# A minibinder for a fungal EF-hand protein

Target, a fungal EF-hand protein: MSPTNQPTQEQLDEWKEAFSLYDKKGNSTVSSANLGDLLRGLGQNPTQAEVRELVKSVGGSDRQEVDIDFGTFLTILTRPDGFKPAGSSQEFIQGFQVFDKEGDGFISAGELRYVLTNLGEKLSDEEVDELLKEVEVGKDGRINYVDFVTLVLSN

Starting binder: MSKEEMREFAESLLREFRILLGDDEDAEDEERFLEDVIREIEEADEEEAFKLYVLALLRIYIKFRNSDSRKKAIFLRFAMSQFVNLIREEQ

Modelled complex:
Amino acid sequence: MSPTNQPTQEQLDEWKEAFSLYDKKGNSTVSSANLGDLLRGLGQNPTQAEVRELVKSVGGSDRQEVDIDFGTFLTILTRPDGFKPAGSSQEFIQGFQVFDKEGDGFISAGELRYVLTNLGEKLSDEEVDELLKEVEVGKDGRINYVDFVTLVLSN
Amino acid sequence: MSKEEMREFAESLLREFRILLGDDEDAEDEERFLEDVIREIEEADEEEAFKLYVLALLRIYIKFRNSDSRKKAIFLRFAMSQFVNLIREEQ
Repeated sequence: MSPTNQPTQEQLDEWKEAFSLYDKKGNSTVSSANLGDLLRGLGQNPTQAEVRELVKSVGGSDRQEVDIDFGTFLTILTRPDGFKPAGSSQEFIQGFQVFDKEGDGFISAGELRYVLTNLGEKLSDEEVDELLKEVEVGKDGRINYVDFVTLVLSN
Repeated sequence: MSKEEMREFAESLLREFRILLGDDEDAEDEERFLEDVIREIEEADEEEAFKLYVLALLRIYIKFRNSDSRKKAIFLRFAMSQFVNLIREEQ
């Protein structure tokens, strides 16, 4: 059952904290321009079109921001069907297909390690070792990326 | 997926990062990382830009998944939801 029927105090505390992080004016409101981002941070997956309709429901539009108080936000957050079933790992799997030049469902563990250890502030080789410890690396040094994505997203 | 869309998504990640974690000293390295990703996307072609975005999300997930920080959890859910919507709209 969705937490929207009887939210726990822990859920309310999280929702209030998230709301307050977007309250840049310090007046206990958030701009309708941040509604989609706030909903997504709290575990919803509205499309841009859905966000536009919700903004309209509080009197806003793409060109006219309105301030939303927490009570109104809570009503939007707890709307019927607001917490859609979580997306599957399918979207990450589709994203990893760009690394799979051979189209066989595998990527190089060495290439993955190289990228993870060399882009920006790097993961150490030890951190990558821990990540890869539970993933089966094939005899050719390649990883099934469906298994990898499933492991990463389940933790 | 156009490069302009990839840049906009990466910039959205950085903007949300600053809202949620801008005051968190333990996250300064990840802010710098997102800035670097945006710069690299500017110079990349469309395929490389998408790869950079996917790898940026993966790195953030790995760094934040075991954190007990509520702000990091909120950011991570935002990033994953944005990515899911991106992929679904591409179909």

All structures and shifts in binding described here were computed, and none was checked by experiment.

Design 1. With E to K at position 47 and F to P at position 78, the binder was predicted to rank far below the starting sequence, the initial working design. E47, in helix 3, had formed a salt bridge with target K101, and F78, in helix 4, had rested against target D37 and R40. The variant could not be placed reliably on the target. Charge repulsion or a proline-distorted helix could have been responsible, and both changes were dropped.

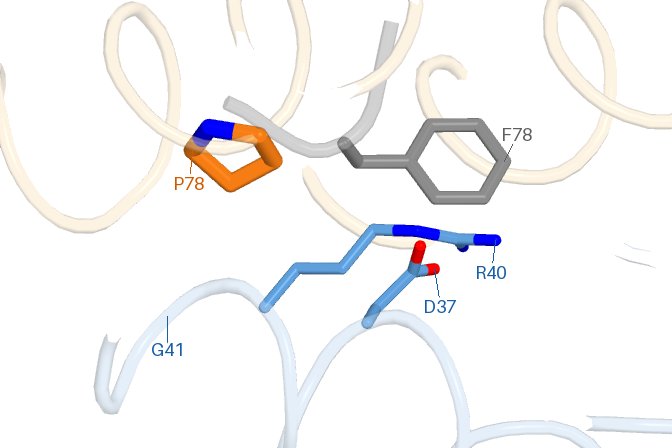
F to P at position 78 beside target D37, R40 and G41, with the old side chain gray, the new one orange and target residues blue. The close-ups each come from a single predicted structure, whose polar contacts are dashed; the text follows the consensus of the predictions, so the two can differ.

Design 2. Changing E to A at position 47 and R to H at position 70 weakened the predicted interaction. A47 made no lasting contact, while H70, in helix 4, still touched target E17 but lacked arginine's salt bridge to it. Losing the ion pairs may have mattered, though neither change was tested alone. Neither was kept.

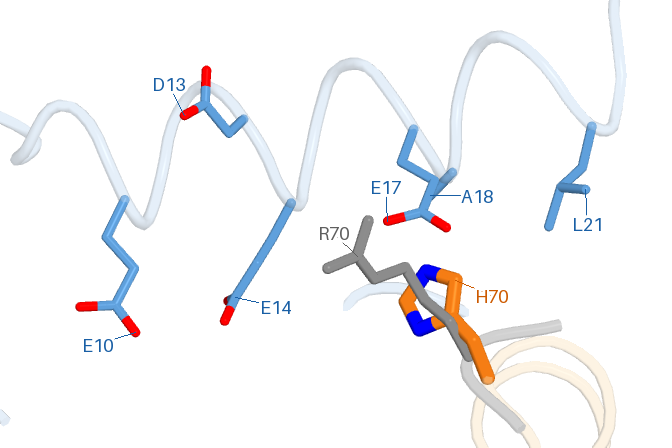
R to H at position 70, with target E14, E17 and L21.

Design 3. The variant with E to R at position 16 was expected to bind far more weakly than the working design. E16, in helix 1, had hydrogen-bonded to target Y22 and lain near target D37. Arginine might have seemed a better partner for that aspartate, but no dependable binding arrangement emerged. The bond to Y22, or glutamate's fit, perhaps outweighed the charge mismatch, and E16 stayed.

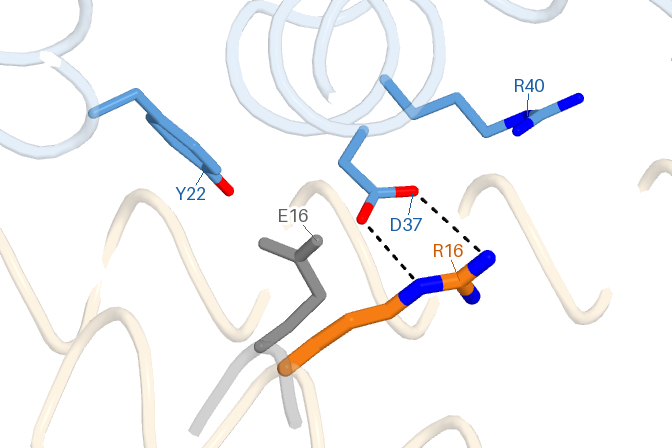
E to R at position 16, with target Y22, D37 and R40.

Design 4. Next came K to L at position 63, which left modelled binding about the same. Both side chains touched target L123 from helix 3, suggesting that lysine's hydrocarbon stem already did what leucine could. The change was not adopted.

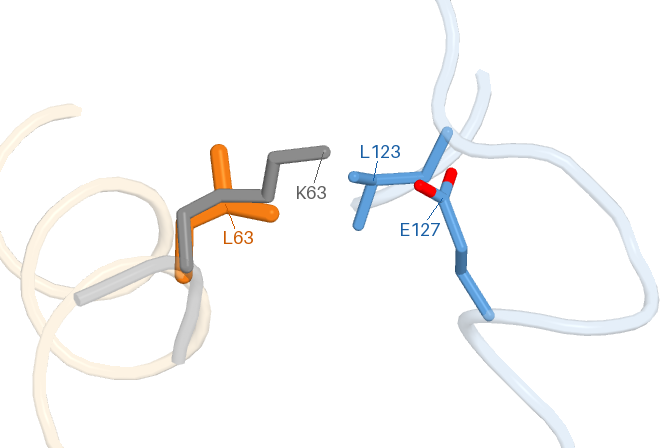
K to L at position 63, with target L123 and E127.

Design 5. After R to Y at position 88, the predicted complex was about as strong as before. Near the end of helix 4, arginine's salt bridge with target E91 gave way to a hydrogen bond and close contact with the same residue, apparently an even trade. R88 was retained.

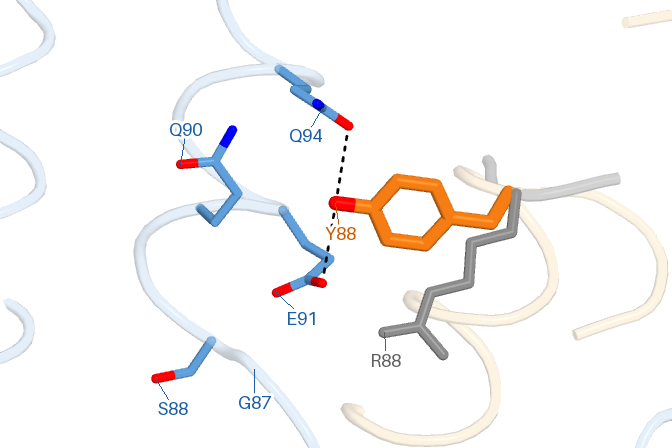
R to Y at position 88, with target S88, E91 and Q94.

Design 6. With A to R at position 73, the binder likely ranked above the working design. Neither residue at this helix 4 site touched the target consistently, and some contacts elsewhere disappeared, so the contacts did not explain the gain. This became the working design.

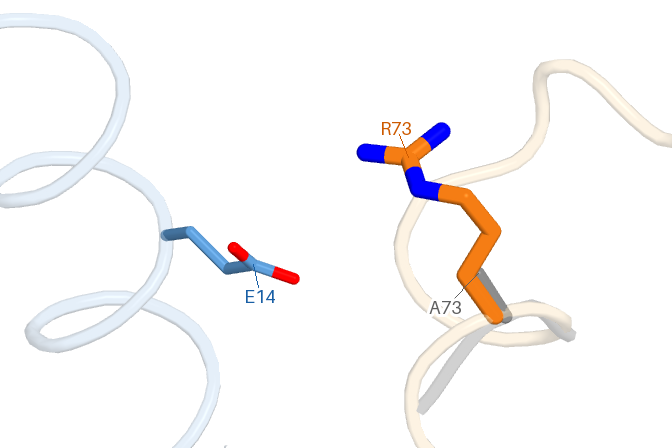
A to R at position 73, with target E14.

Design 7. Changing I to D at position 62 greatly weakened the computed interaction. From helix 3, isoleucine had nestled against target L123 and L131, whereas aspartate reached only L131. A carboxylate among leucines probably gave up water without finding a polar partner. The change was discarded.

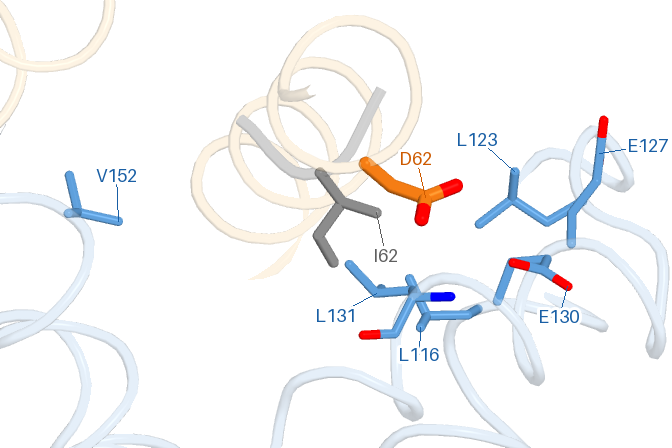
I to D at position 62, with target L123, E127, L131 and V152.

Design 8. The variant with R to I at position 59 was expected to bind more tightly. In the working design, this helix 3 arginine had leaned against target K122. Isoleucine kept that contact and added target L116 and L119, so a nonpolar side chain seemed to suit this leucine-rich patch beside a positive charge. The change was carried forward.

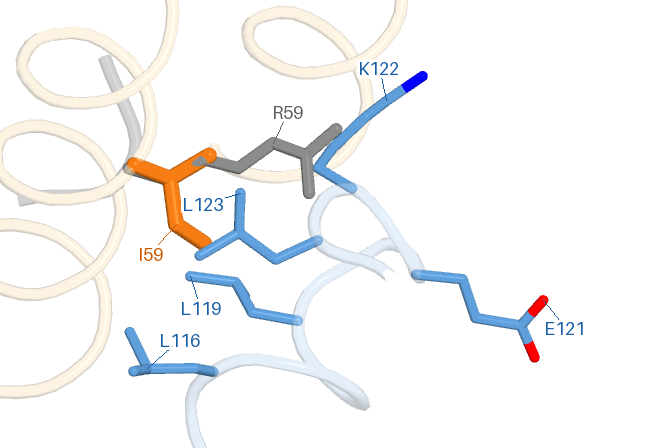
R to I at position 59, with target L116, L119 and K122.

Design 9. R to H at position 77 was examined, and it sharply diminished predicted binding. Histidine preserved the hydrogen bond from helix 4 to the backbone of target G41 and also touched target G43, but the salt bridge with target E14 vanished. Shorter and mostly neutral, it presumably could not replace arginine's reach and charge. R77 stayed.

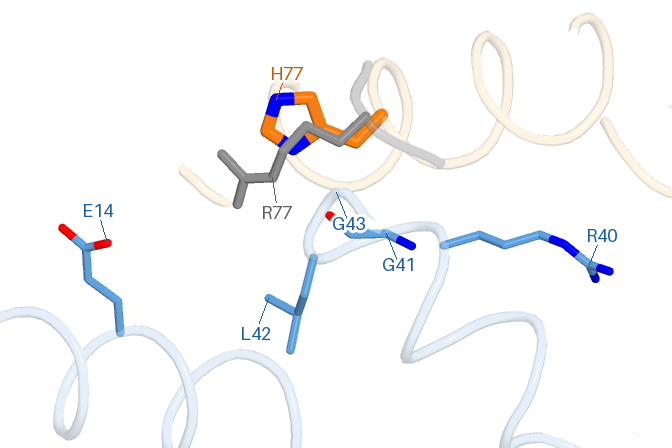
R to H at position 77, with target E14, G41 and G43.

Design 10. Owing to R to L at position 70 and Q to R at position 82, the modelled complex strengthened. R70 had by then formed salt bridges with target E10 and E17; leucine surrendered these, remained against target E14 and E17, and reached target L21. Also in helix 4, R82 met target R40 despite their like charges, where glutamine had made no regular contact. Added surface contact may have outweighed the electrostatic cost, but the credit could not be divided. Both changes entered the working design.

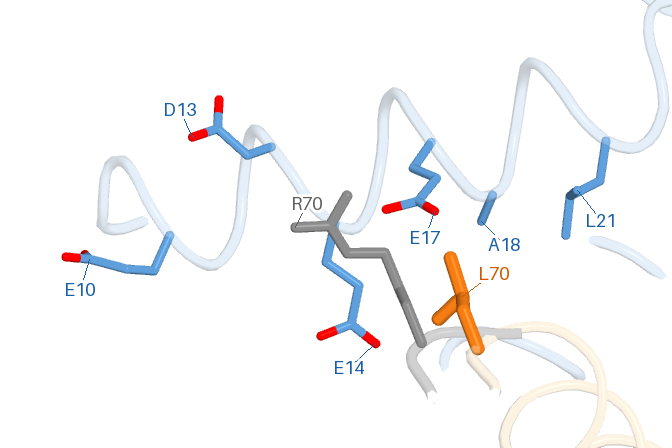
R to L at position 70, with target E10, E14, E17 and L21.

Design 11. With I to K at position 62, the binder was predicted to fall far below the working design. Isoleucine had been touching target L123, L131 and V152; lysine held none of them, and the binder shifted on the target. Together with the aspartate result, this suggested a nonpolar site intolerant of either charge. I62 remained.

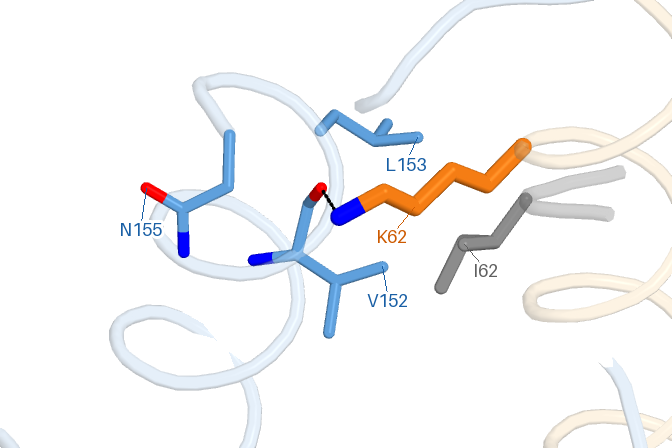
I to K at position 62, with the old binder overlaid on the new pose and target V152, L153 and N155 drawn.

Design 12. Changing I to F at position 19 strengthened the predicted interaction. Isoleucine, in helix 1, had touched only target Y22, while phenylalanine also reached target K24 and N34. The broader ring plausibly covered surface that had been left open, and it joined the working design.

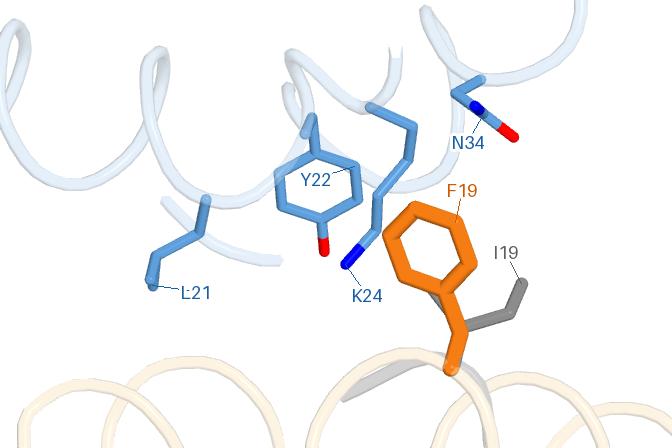
I to F at position 19, with target Y22, K24 and N34.

Design 13. The variant with S to R at position 81 was expected to bind much more weakly. From helix 4, serine had hydrogen-bonded to target N45 and the backbone of target Q44. Arginine bonded instead to the backbones of target G43 and N155, while binder V54, L57 and L58 all lost contact with target F92. Its bulk may have disturbed that hydrophobic cluster, and S81 was kept.

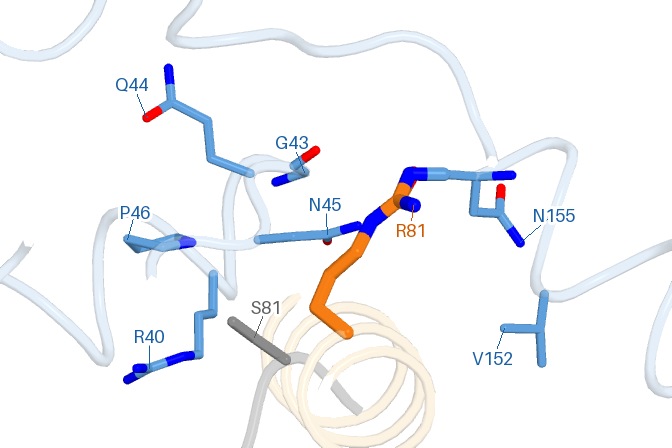
S to R at position 81, with target G43, Q44, N45 and N155.

Design 14. F to G at position 78, examined next, diminished computed binding. The ring had covered target D37 and R40, whereas glycine only grazed target R40 and G41. Lost surface and a less stable helix were plausible causes, and both could also have applied to the earlier proline. F78 stayed.

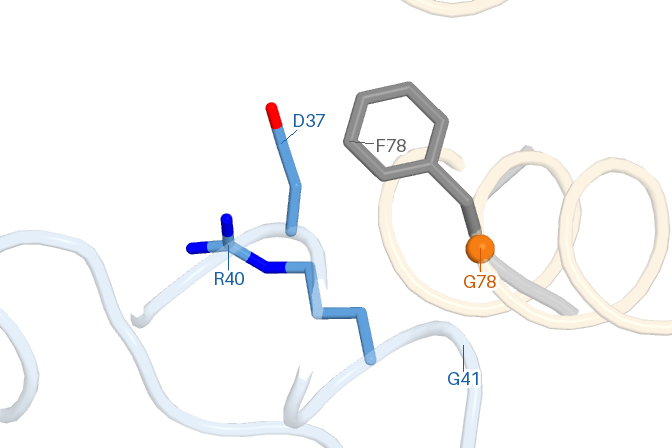
F to G at position 78, with target D37, R40 and G41.

Design 15. Following I to T at position 74 and R to L at position 88, the predicted complex weakened. In helix 4, T74 kept isoleucine's contact with target G41 but traded target A18 for L21 and Y22. L88 lost arginine's salt bridge with target E91 and its hydrogen bond to the backbone of target A86. Unlike the earlier tyrosine, leucine offered no polar substitute, though threonine's polarity in nonpolar surroundings could equally have hurt. Neither change was kept.

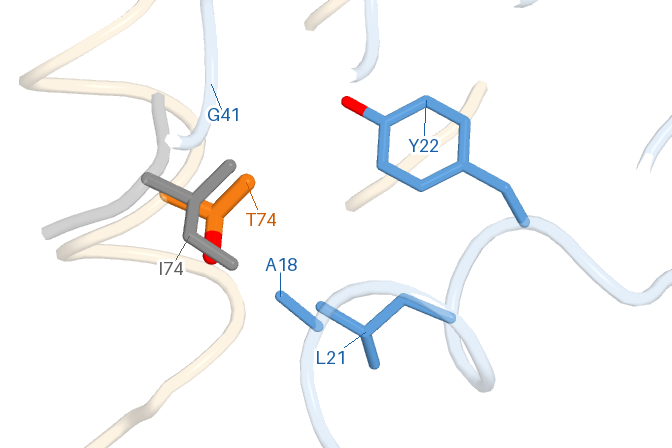
I to T at position 74, with target A18, L21, Y22 and G41.

The best binder was design 12, predicted to rank far above the start, with a confidently modelled interface. It carried I to F at position 19, R to I at 59, R to L at 70, A to R at 73 and Q to R at 82.

Final sequence: MSKEEMREFAESLLREFRFLLGDDEDAEDEERFLEDVIREIEEADEEEAFKLYVLALLIIYIKFRNSDSLKKRIFLRFAMSRFVNLIREEQ

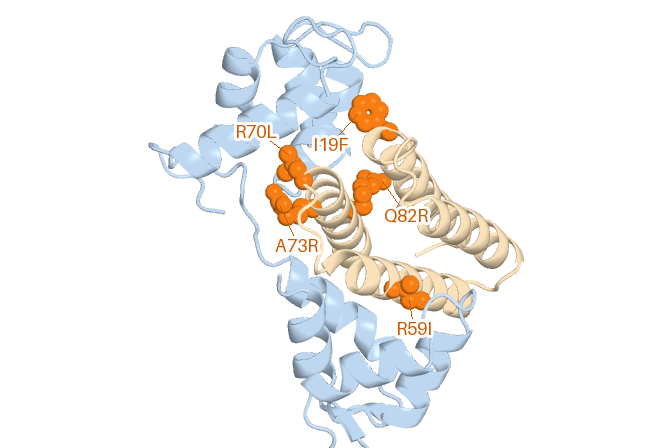
The final complex, with the target pale blue, the binder pale orange and side chains that differ from the start as orange spheres.

For this target, the predictions favored a nonpolar face on helix 3. Binder V54, L55 and L58 lay against the target surface containing F92, F96 and F99, although they were never varied, and isoleucines at 59 and 62 suited the neighbouring target leucines. In helix 1, the predictions favored glutamate at 16 and an aromatic ring at 19, both meeting target Y22. In helix 4, they favored arginine at 77 for target E14, a small hydrogen-bonding residue at 81 and phenylalanine at 78. Position 88 accepted arginine or tyrosine, each able to bond to target E91, and 63 accepted lysine or leucine. R73 helped for unclear reasons, and L70 and R82 were supported only as a pair. The changes to avoid, by these predictions, were either charge at 62, arginine at 16 or 81, histidine at 77 and removal of the ring at 78.